Mutating a nanobody against the bacterial protein jk0060

Our target was jk0060, a bacterial protein of the UPF0145 family. The site combined one face of a helix with nearby strands, loops and both ends of the chain.

Target sequence: MIVTTTNNVEGHTIGQYLRIVSGETVAGINMFKDIGAGFRNITGGRSSAYEGEILQARETALKEMVDRALEMGAHGIVGVDVDYESLGQGGMVMVSATGTAVTFQ

Starting nanobody: EVKLVESGGGLVQPGGSLRLSCAASGSISDYKIIGWYRQTPGKQRDLVADINIYGIINYGDSVKGRFTISRDNTKNTVYLQMNSLKPEDTAVYYCYGWLGLYDDYWGQGTQVTVSS

The predicted pose of the binder on its target:
């Protein structure tokens, strides 16, 4: 299956626009998980634990979107967009993936 | 290591039939999409047929009604039954497997030639 941020795929003609598909994941971000270095990374560096949780959440959201497209027989998902939104005061992030499921001729 | 091996290609007369086989390594039930593409020289690979993990089958417009895809999970094999073959069906036929994002595999290809 082709999953792309572009509205078209070179070399493929879109046959049908099926529907919007999405996947959502909420990840808990605990800045103290990064041993001793977590607060230093906030002040000027990167936290490897934080980045790992965000990347895993994005992968999960994308997989959910793909699974929904597979259920309807899509060949691809075009116009994919991934959004990040902070939730609450507890350091949670929602990752949302959206796109349009299509078939190719 | 994922490996896809095509067989059953050859020379056939117009109106004839041919059956392609693709042997998949591992469990074929792990493939979210498995199927067939074809390529003629100087052109991009075109979808011939595929089947997804939910059993939904798609055919390319030029082969609908003439070709049938099927799978045998006990043999880890996908088949393409090609009927009413035409000269424009002449191509290299590739087995294609998709296990997820950034996880797609191609076979080496088998030549099908439709000629008098």
């Amino acid at each position: 299956m082709i999953v792309t941020t572009t509205n078209n795929v070179e070399g493929h003609t879109i046959g049908q626009y099926l529907r919007i598909v999405s996947g959502e994941t909420v990840a808990g971000i605990n800045m103290f998980k990064d041993i001793g270095a977590g607060f230093r990374n906030i002040t000027g560096g990167r936290s490897s634990a934080y980045e790992g949780e965000i990347l895993q959440a994005r992968e999960t959201a994308l997989k959910e979107m793909v699974d929904r497209a597979l259920e309807m027989g899509a060949h691809g998902i075009v116009g994919v967009d991934v959004d990040y939104e902070s939730l609450g005061q507890g350091g949670m992030v929602m990752v949302s993936a959206t796109g349009t499921a299509v078939t190719f001729q | 290591e994922v490996k896809l091996v095509e067989s059953g290609g050859g020379l056939v007369q117009p109106g004839g039939s041919l059956r392609l086989s693709c042997a998949a390594s591992g469990s074929i039930s792990d493939y979210k999409i498995i199927g067939w593409y074809r390529q003629t020289p100087g052109k991009q690979r075109d979808l011939v047929a595929d089947i997804n993990i939910y059993g939904i089958i798609n055919y390319g417009d030029s082969v609908k009604g003439r070709f049938t895809i099927s799978r045998d999970n006990t043999k880890n094999t996908v088949y393409l039954q090609m009927n009413s073959l035409k000269p424009e069906d002449t191509a290299v036929y590739y087995c294609y497997g998709w296990l997820g994002l950034y996880d797609d595999y191609w076979g080496q290809g088998t030549q099908v030639t439709v000629s008098s």

Every structure and binding effect here was inferred by computation, and none was measured. Residues are numbered sequentially along each chain, without an antibody scheme.

1. Introducing Tyr54Thr into the binder's CDR2 greatly decreased its predicted affinity. The tyrosine had rested against target Leu70 and Glu71, and with threonine the nanobody could not be placed confidently. A short, branched side chain was probably a poor cover for this end of the helix.

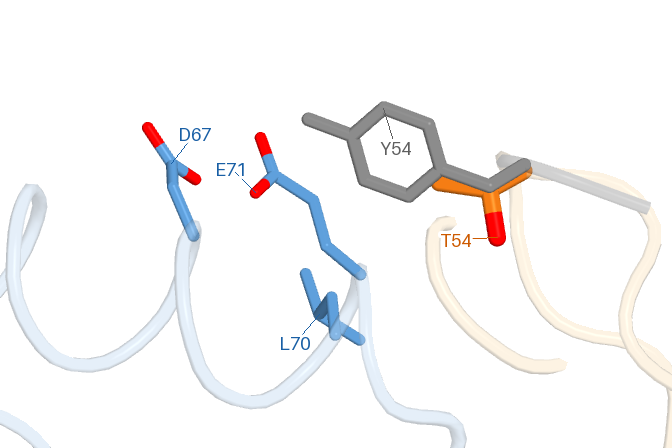
Tyr54Thr near target Asp67, Leu70 and Glu71, with the old side chain gray, the new one orange and target residues blue. Dashes in these pictures mark polar contacts in a single prediction; the discussion ignores those that don't recur across predictions.

2. The Tyr54Trp variant was predicted to perform worse than the starting design. It too had no reliable pose, so aromatic character alone seemed insufficient beside target Leu70 and Glu71. The larger ring may have fitted awkwardly.

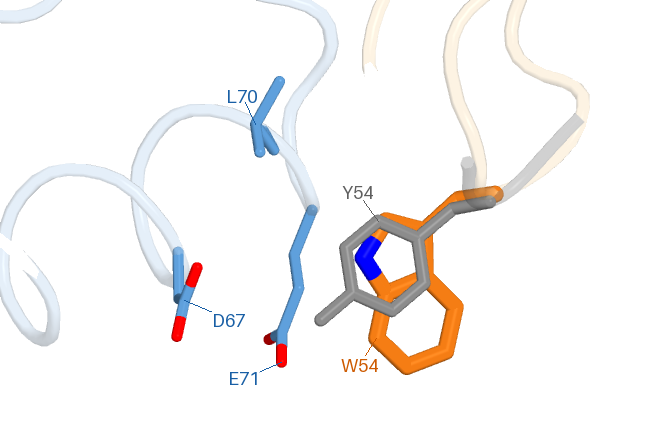
Tyr54Trp near target Asp67, Leu70 and Glu71.

3. Ile56Leu, also in CDR2, brought a predicted loss of affinity. Isoleucine had lain against target Met72 and Gly73, whereas leucine left the docking uncertain. Since the two are equal in size, the position of the branch probably mattered.

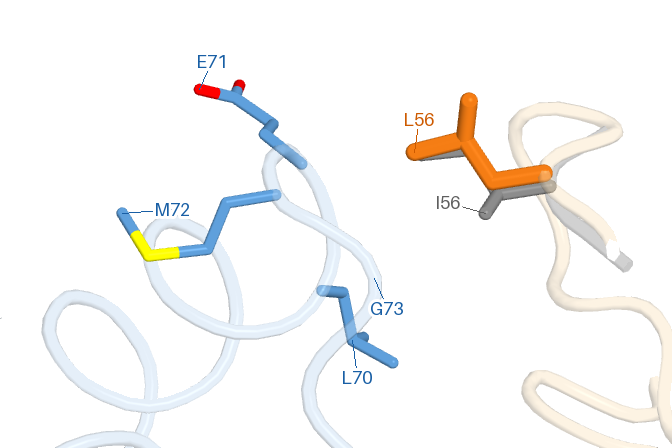
Ile56Leu near target Leu70, Glu71, Met72 and Gly73.

4. In the Asp104Asn variant, the modelled interaction was strengthened. This CDR3 aspartate had no steady partner, but asparagine hydrogen-bonded to the backbone of target Met1, plausibly because an amide can donate a hydrogen bond where a carboxylate cannot. Binder Tyr37, Leu47 and Asn52 gained contacts with target His12, Gln105 and Leu70, respectively, while binder Leu101 lost target Val3 and Val66. This became the best design so far.

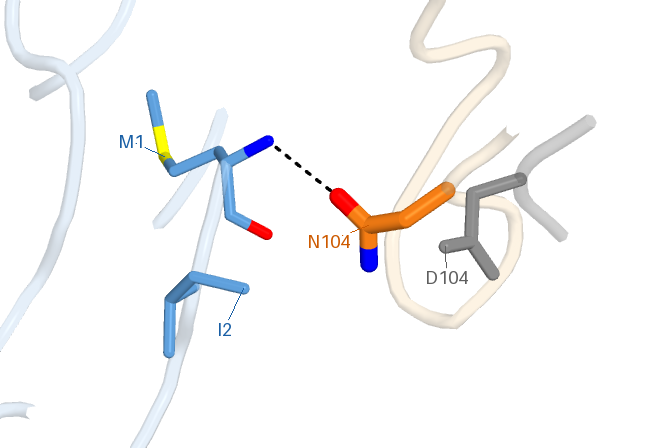
Asp104Asn near target Met1 and Ile2.

5. The predicted consequence of Asn104Phe was much weaker binding. No dependable pose emerged. A phenyl ring cannot replace the amide's hydrogen bond to target Met1, and it may also have crowded the chain's end.

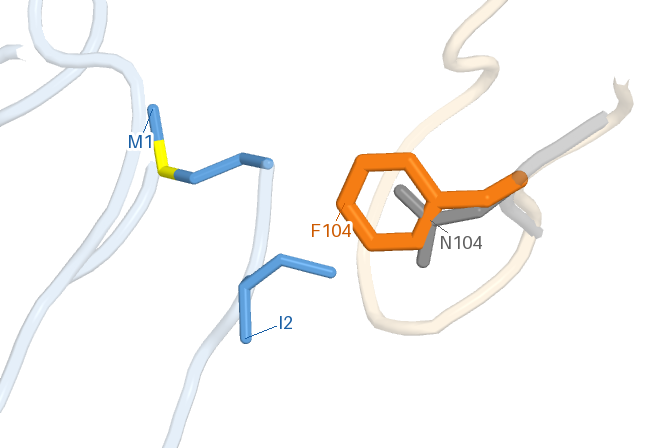
Asn104Phe, laid onto the earlier design's pose, near target Met1 and Ile2.

6. Introducing Asn58His into CDR2 increased predicted affinity. Asparagine had touched target His75 and hydrogen-bonded both to it and to the backbone of Gly73. Histidine gave up those bonds and packed against both residues, suggesting that a flat ring suited this patch better. The mutation was carried forward with Asp104Asn.

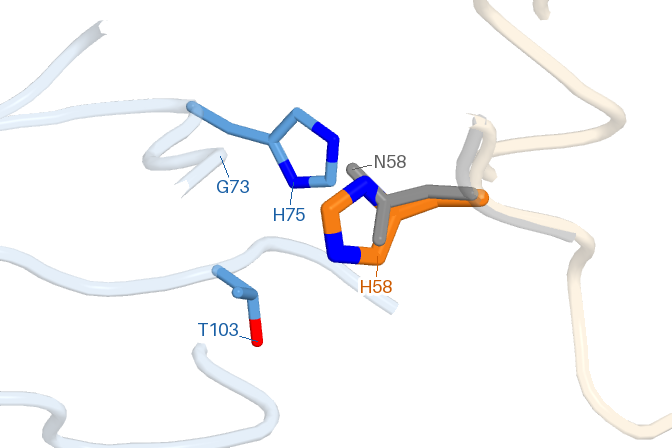
Asn58His near target Gly73, His75 and Thr103.

7. The CDR1 variant Lys32Asp was predicted to perform far worse than the best design so far. Both side chains touched target Leu70, but the new negative charge may have been unwelcome near target Asp67. Despite gains elsewhere, binder Arg45 and Tyr96 lost their hydrogen bonds to the target backbone at Gly11 and Met1.

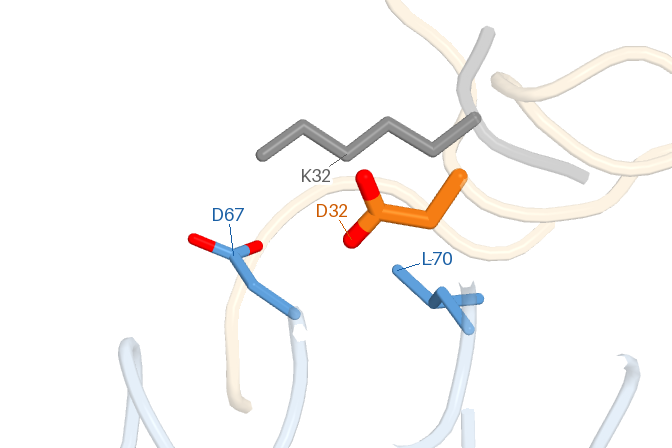
Lys32Asp near target Asp67 and Leu70.

8. His58Val gave a large predicted loss of affinity. Valine kept the contact with target His75 but no longer reached Gly73, and binder Arg45 lost its backbone bond to target Gly11. New packing by binder Leu47 and Ile56 apparently could not replace a ring spanning both target residues.

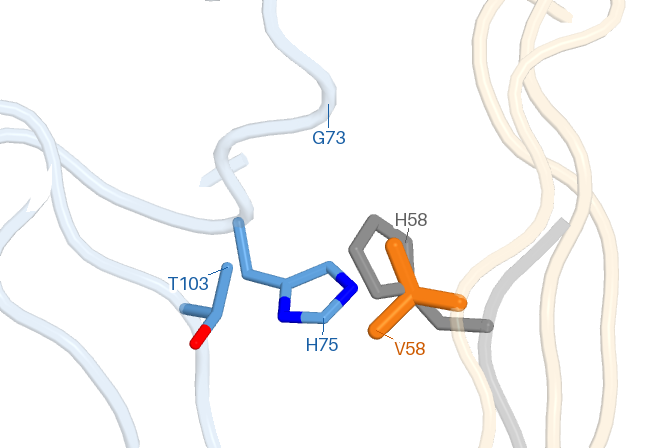
His58Val near target Gly73, His75 and Thr103.

9. In the Tyr96Ile variant, the computed interaction was greatly weakened. This CDR3 tyrosine had hydrogen-bonded to the backbone of target Met1, while isoleucine, shorter and without a hydroxyl, made no lasting contact. Binder Asn104 also lost its bond to Met1, hinting that the two bonds supported each other.

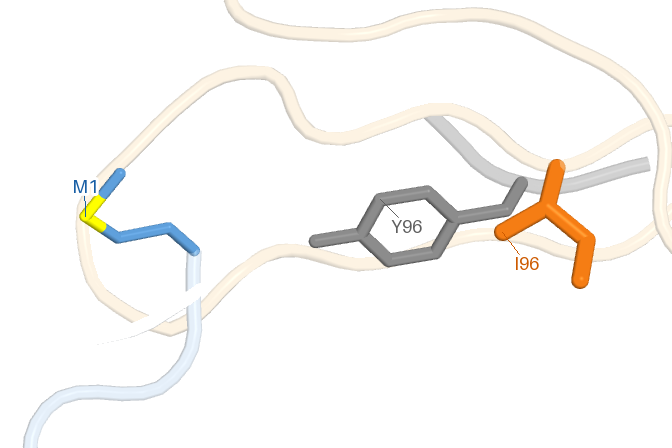
Tyr96Ile near target Met1.

10. The expected consequence of His58Pro was much weaker binding. Where histidine had covered target Gly73 and His75, proline only grazed His75, and binder Leu47 stopped packing against target Gln105. Proline probably lacked the reach and may have strained the binder's backbone.

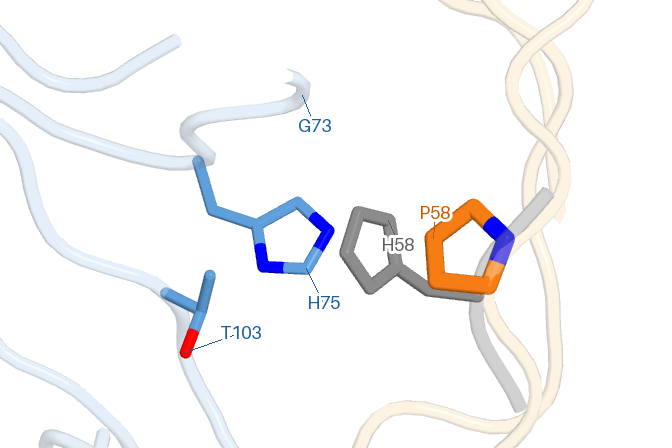
His58Pro near target Gly73, His75 and Thr103.

11. Introducing Trp98Met into CDR3 sharply decreased predicted affinity. Tryptophan had covered target Met1, Val66 and Leu70 and hydrogen-bonded to the Met1 backbone. Methionine retained only the packing against Met1, so a flexible chain seemed unable to fill this hydrophobic patch. Several other contacts disappeared, although binder Leu101 and Tyr102 gained target Val3 and Glu59.

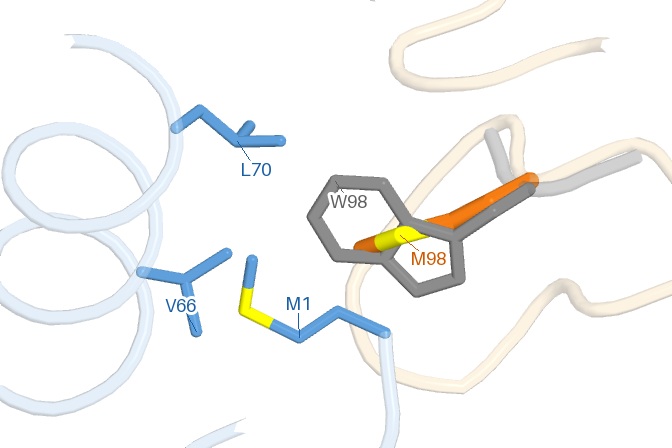
Trp98Met near target Met1, Val66 and Leu70.

12. The Trp98Phe variant was predicted to perform better than the best design so far. Phenylalanine lost the hydrogen bond but still covered target Met1, Val66 and Leu70, suggesting that aromatic packing mattered more. Binder Leu101 and Tyr102 gained the same contacts as with methionine, so those alone could not explain the improvement. Trp98Phe was kept alongside Asn58His + Asp104Asn.

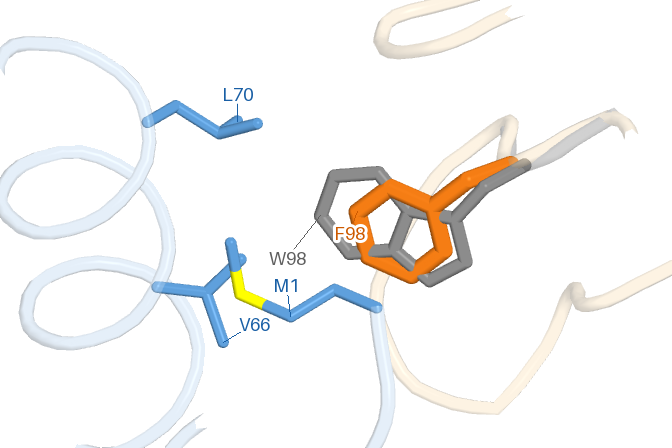
Trp98Phe near target Met1, Val66 and Leu70.

13. Tyr54Asn left predicted affinity about the same. Packing against target Leu70 and Glu71 gave way to a hydrogen bond with the Leu70 backbone, while binder Phe98 lost its contact with that leucine. The new bond may have offered compensation that threonine and tryptophan had not. Tyrosine stayed.

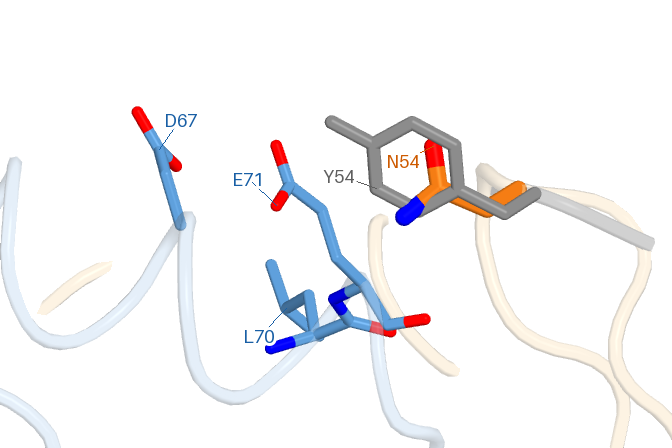
Tyr54Asn near target Asp67, Leu70 and Glu71.

14. In the Tyr96Thr variant, the modelled interaction was weakened. Threonine offered a hydroxyl but made no steady contact, presumably being too short to reach the backbone of target Met1. Binder Tyr37 and Phe98 also lost target Phe104 and Leu70, though binder Arg45 picked up target His12.

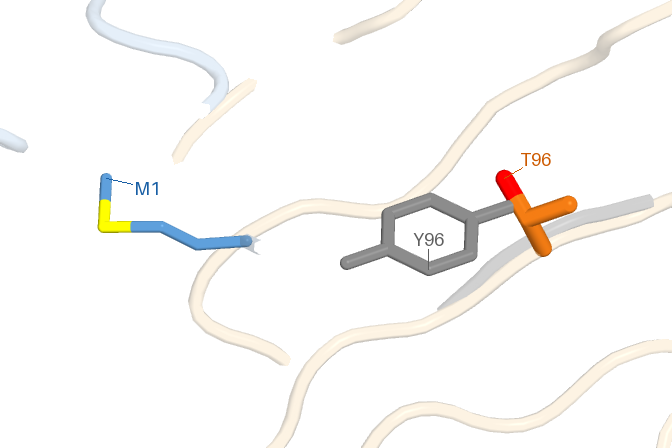
Tyr96Thr near target Met1.

15. The predicted consequence of Leu101Phe, in CDR3, was weaker binding. Both side chains met target Leu62 and Lys63, but phenylalanine traded Val3 for Glu59. Binder Tyr102 lost both its hydrogen bond and its packing with that glutamate, so the larger ring may have displaced its neighbor.

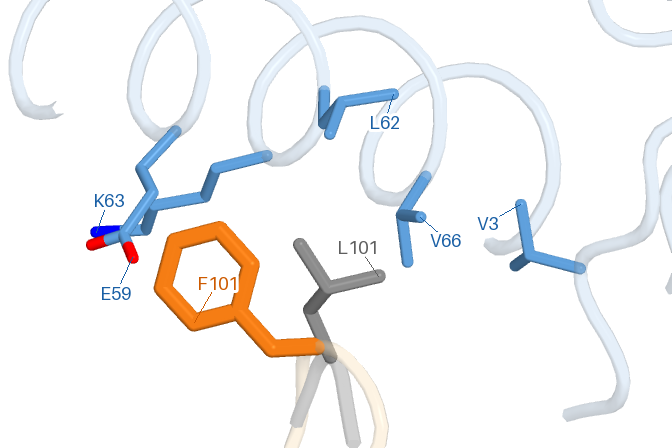
Leu101Phe near target Val3, Glu59, Leu62, Lys63 and Val66.

16. Introducing Asn104His greatly decreased predicted affinity. Asparagine had bonded to the backbone of target Met1, whereas histidine gave no trustworthy pose. Histidine can donate hydrogen bonds too, so size and geometry probably counted as well.

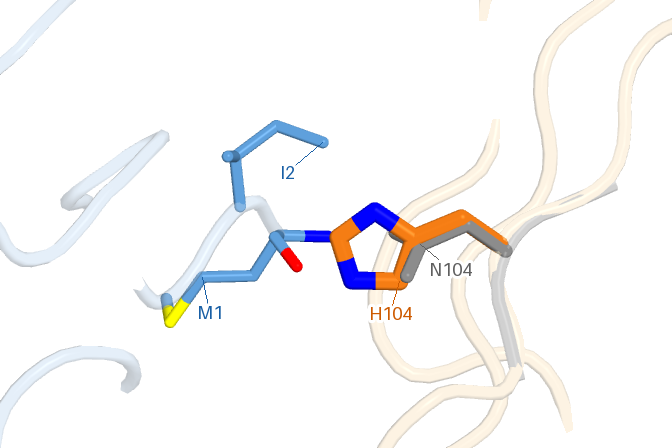
Asn104His, laid onto the earlier design's pose, near target Met1 and Ile2.

17. The CDR2 variant Asn52Asp was predicted to perform far worse than the best design so far. The amide had hydrogen-bonded to the backbone of target Leu70, and without it the binder's placement became uncertain. Aspartate has a similar shape but probably presented a negative charge where a donor was needed.

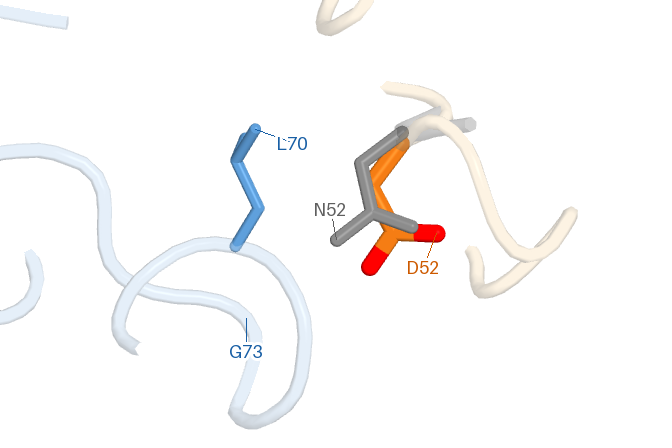
Asn52Asp, laid onto the earlier design's pose, near target Leu70 and Gly73.

18. Asp50Asn, also in CDR2, produced a large predicted loss of affinity. Aspartate had hydrogen-bonded to target His75, and the variant could not be docked with confidence. The swap that had helped at binder position 104 may have failed here because histidine favored a charged acceptor.

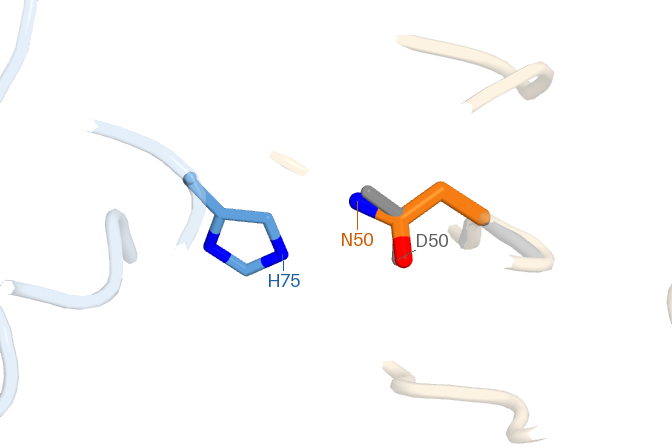
Asp50Asn, laid onto the earlier design's pose, near target His75.

The best design overall was therefore design 12, carrying Asn58His + Trp98Phe + Asp104Asn. Its interface was modelled with confidence, and it was predicted to bind far better than the starting nanobody.

Final sequence: EVKLVESGGGLVQPGGSLRLSCAASGSISDYKIIGWYRQTPGKQRDLVADINIYGIIHYGDSVKGRFTISRDNTKNTVYLQMNSLKPEDTAVYYCYGFLGLYDNYWGQGTQVTVSS

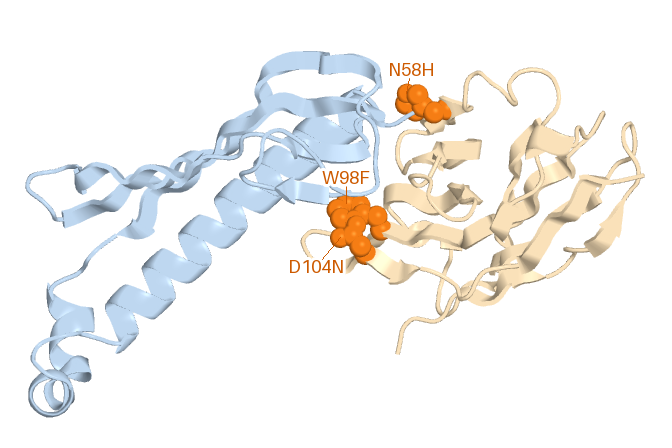
The final complex, with the target pale blue, the binder pale orange and the side chains of Asn58His + Trp98Phe + Asp104Asn as orange spheres.

So what did this target want from a binder? The predictions favored an aromatic ring at binder position 98, preferably phenylalanine, over target Met1, Val66 and Leu70, and histidine at 58 across target Gly73 and His75. Around these they favored isoleucine at 56, leucine at 101, lysine at 32, and either tyrosine or asparagine at 54.

They also favored closely matched hydrogen bonds: binder Tyr96 and Asn104 to the backbone of target Met1, binder Asn52 to the backbone of target Leu70, and binder Asp50 to target His75. On the binder, they argued against aspartate at 32 or 52, removing the charge at 50, rings at 101 or 104, threonine or tryptophan at 54, and replacing the rings at 58, 96 or 98 with nonaromatic side chains.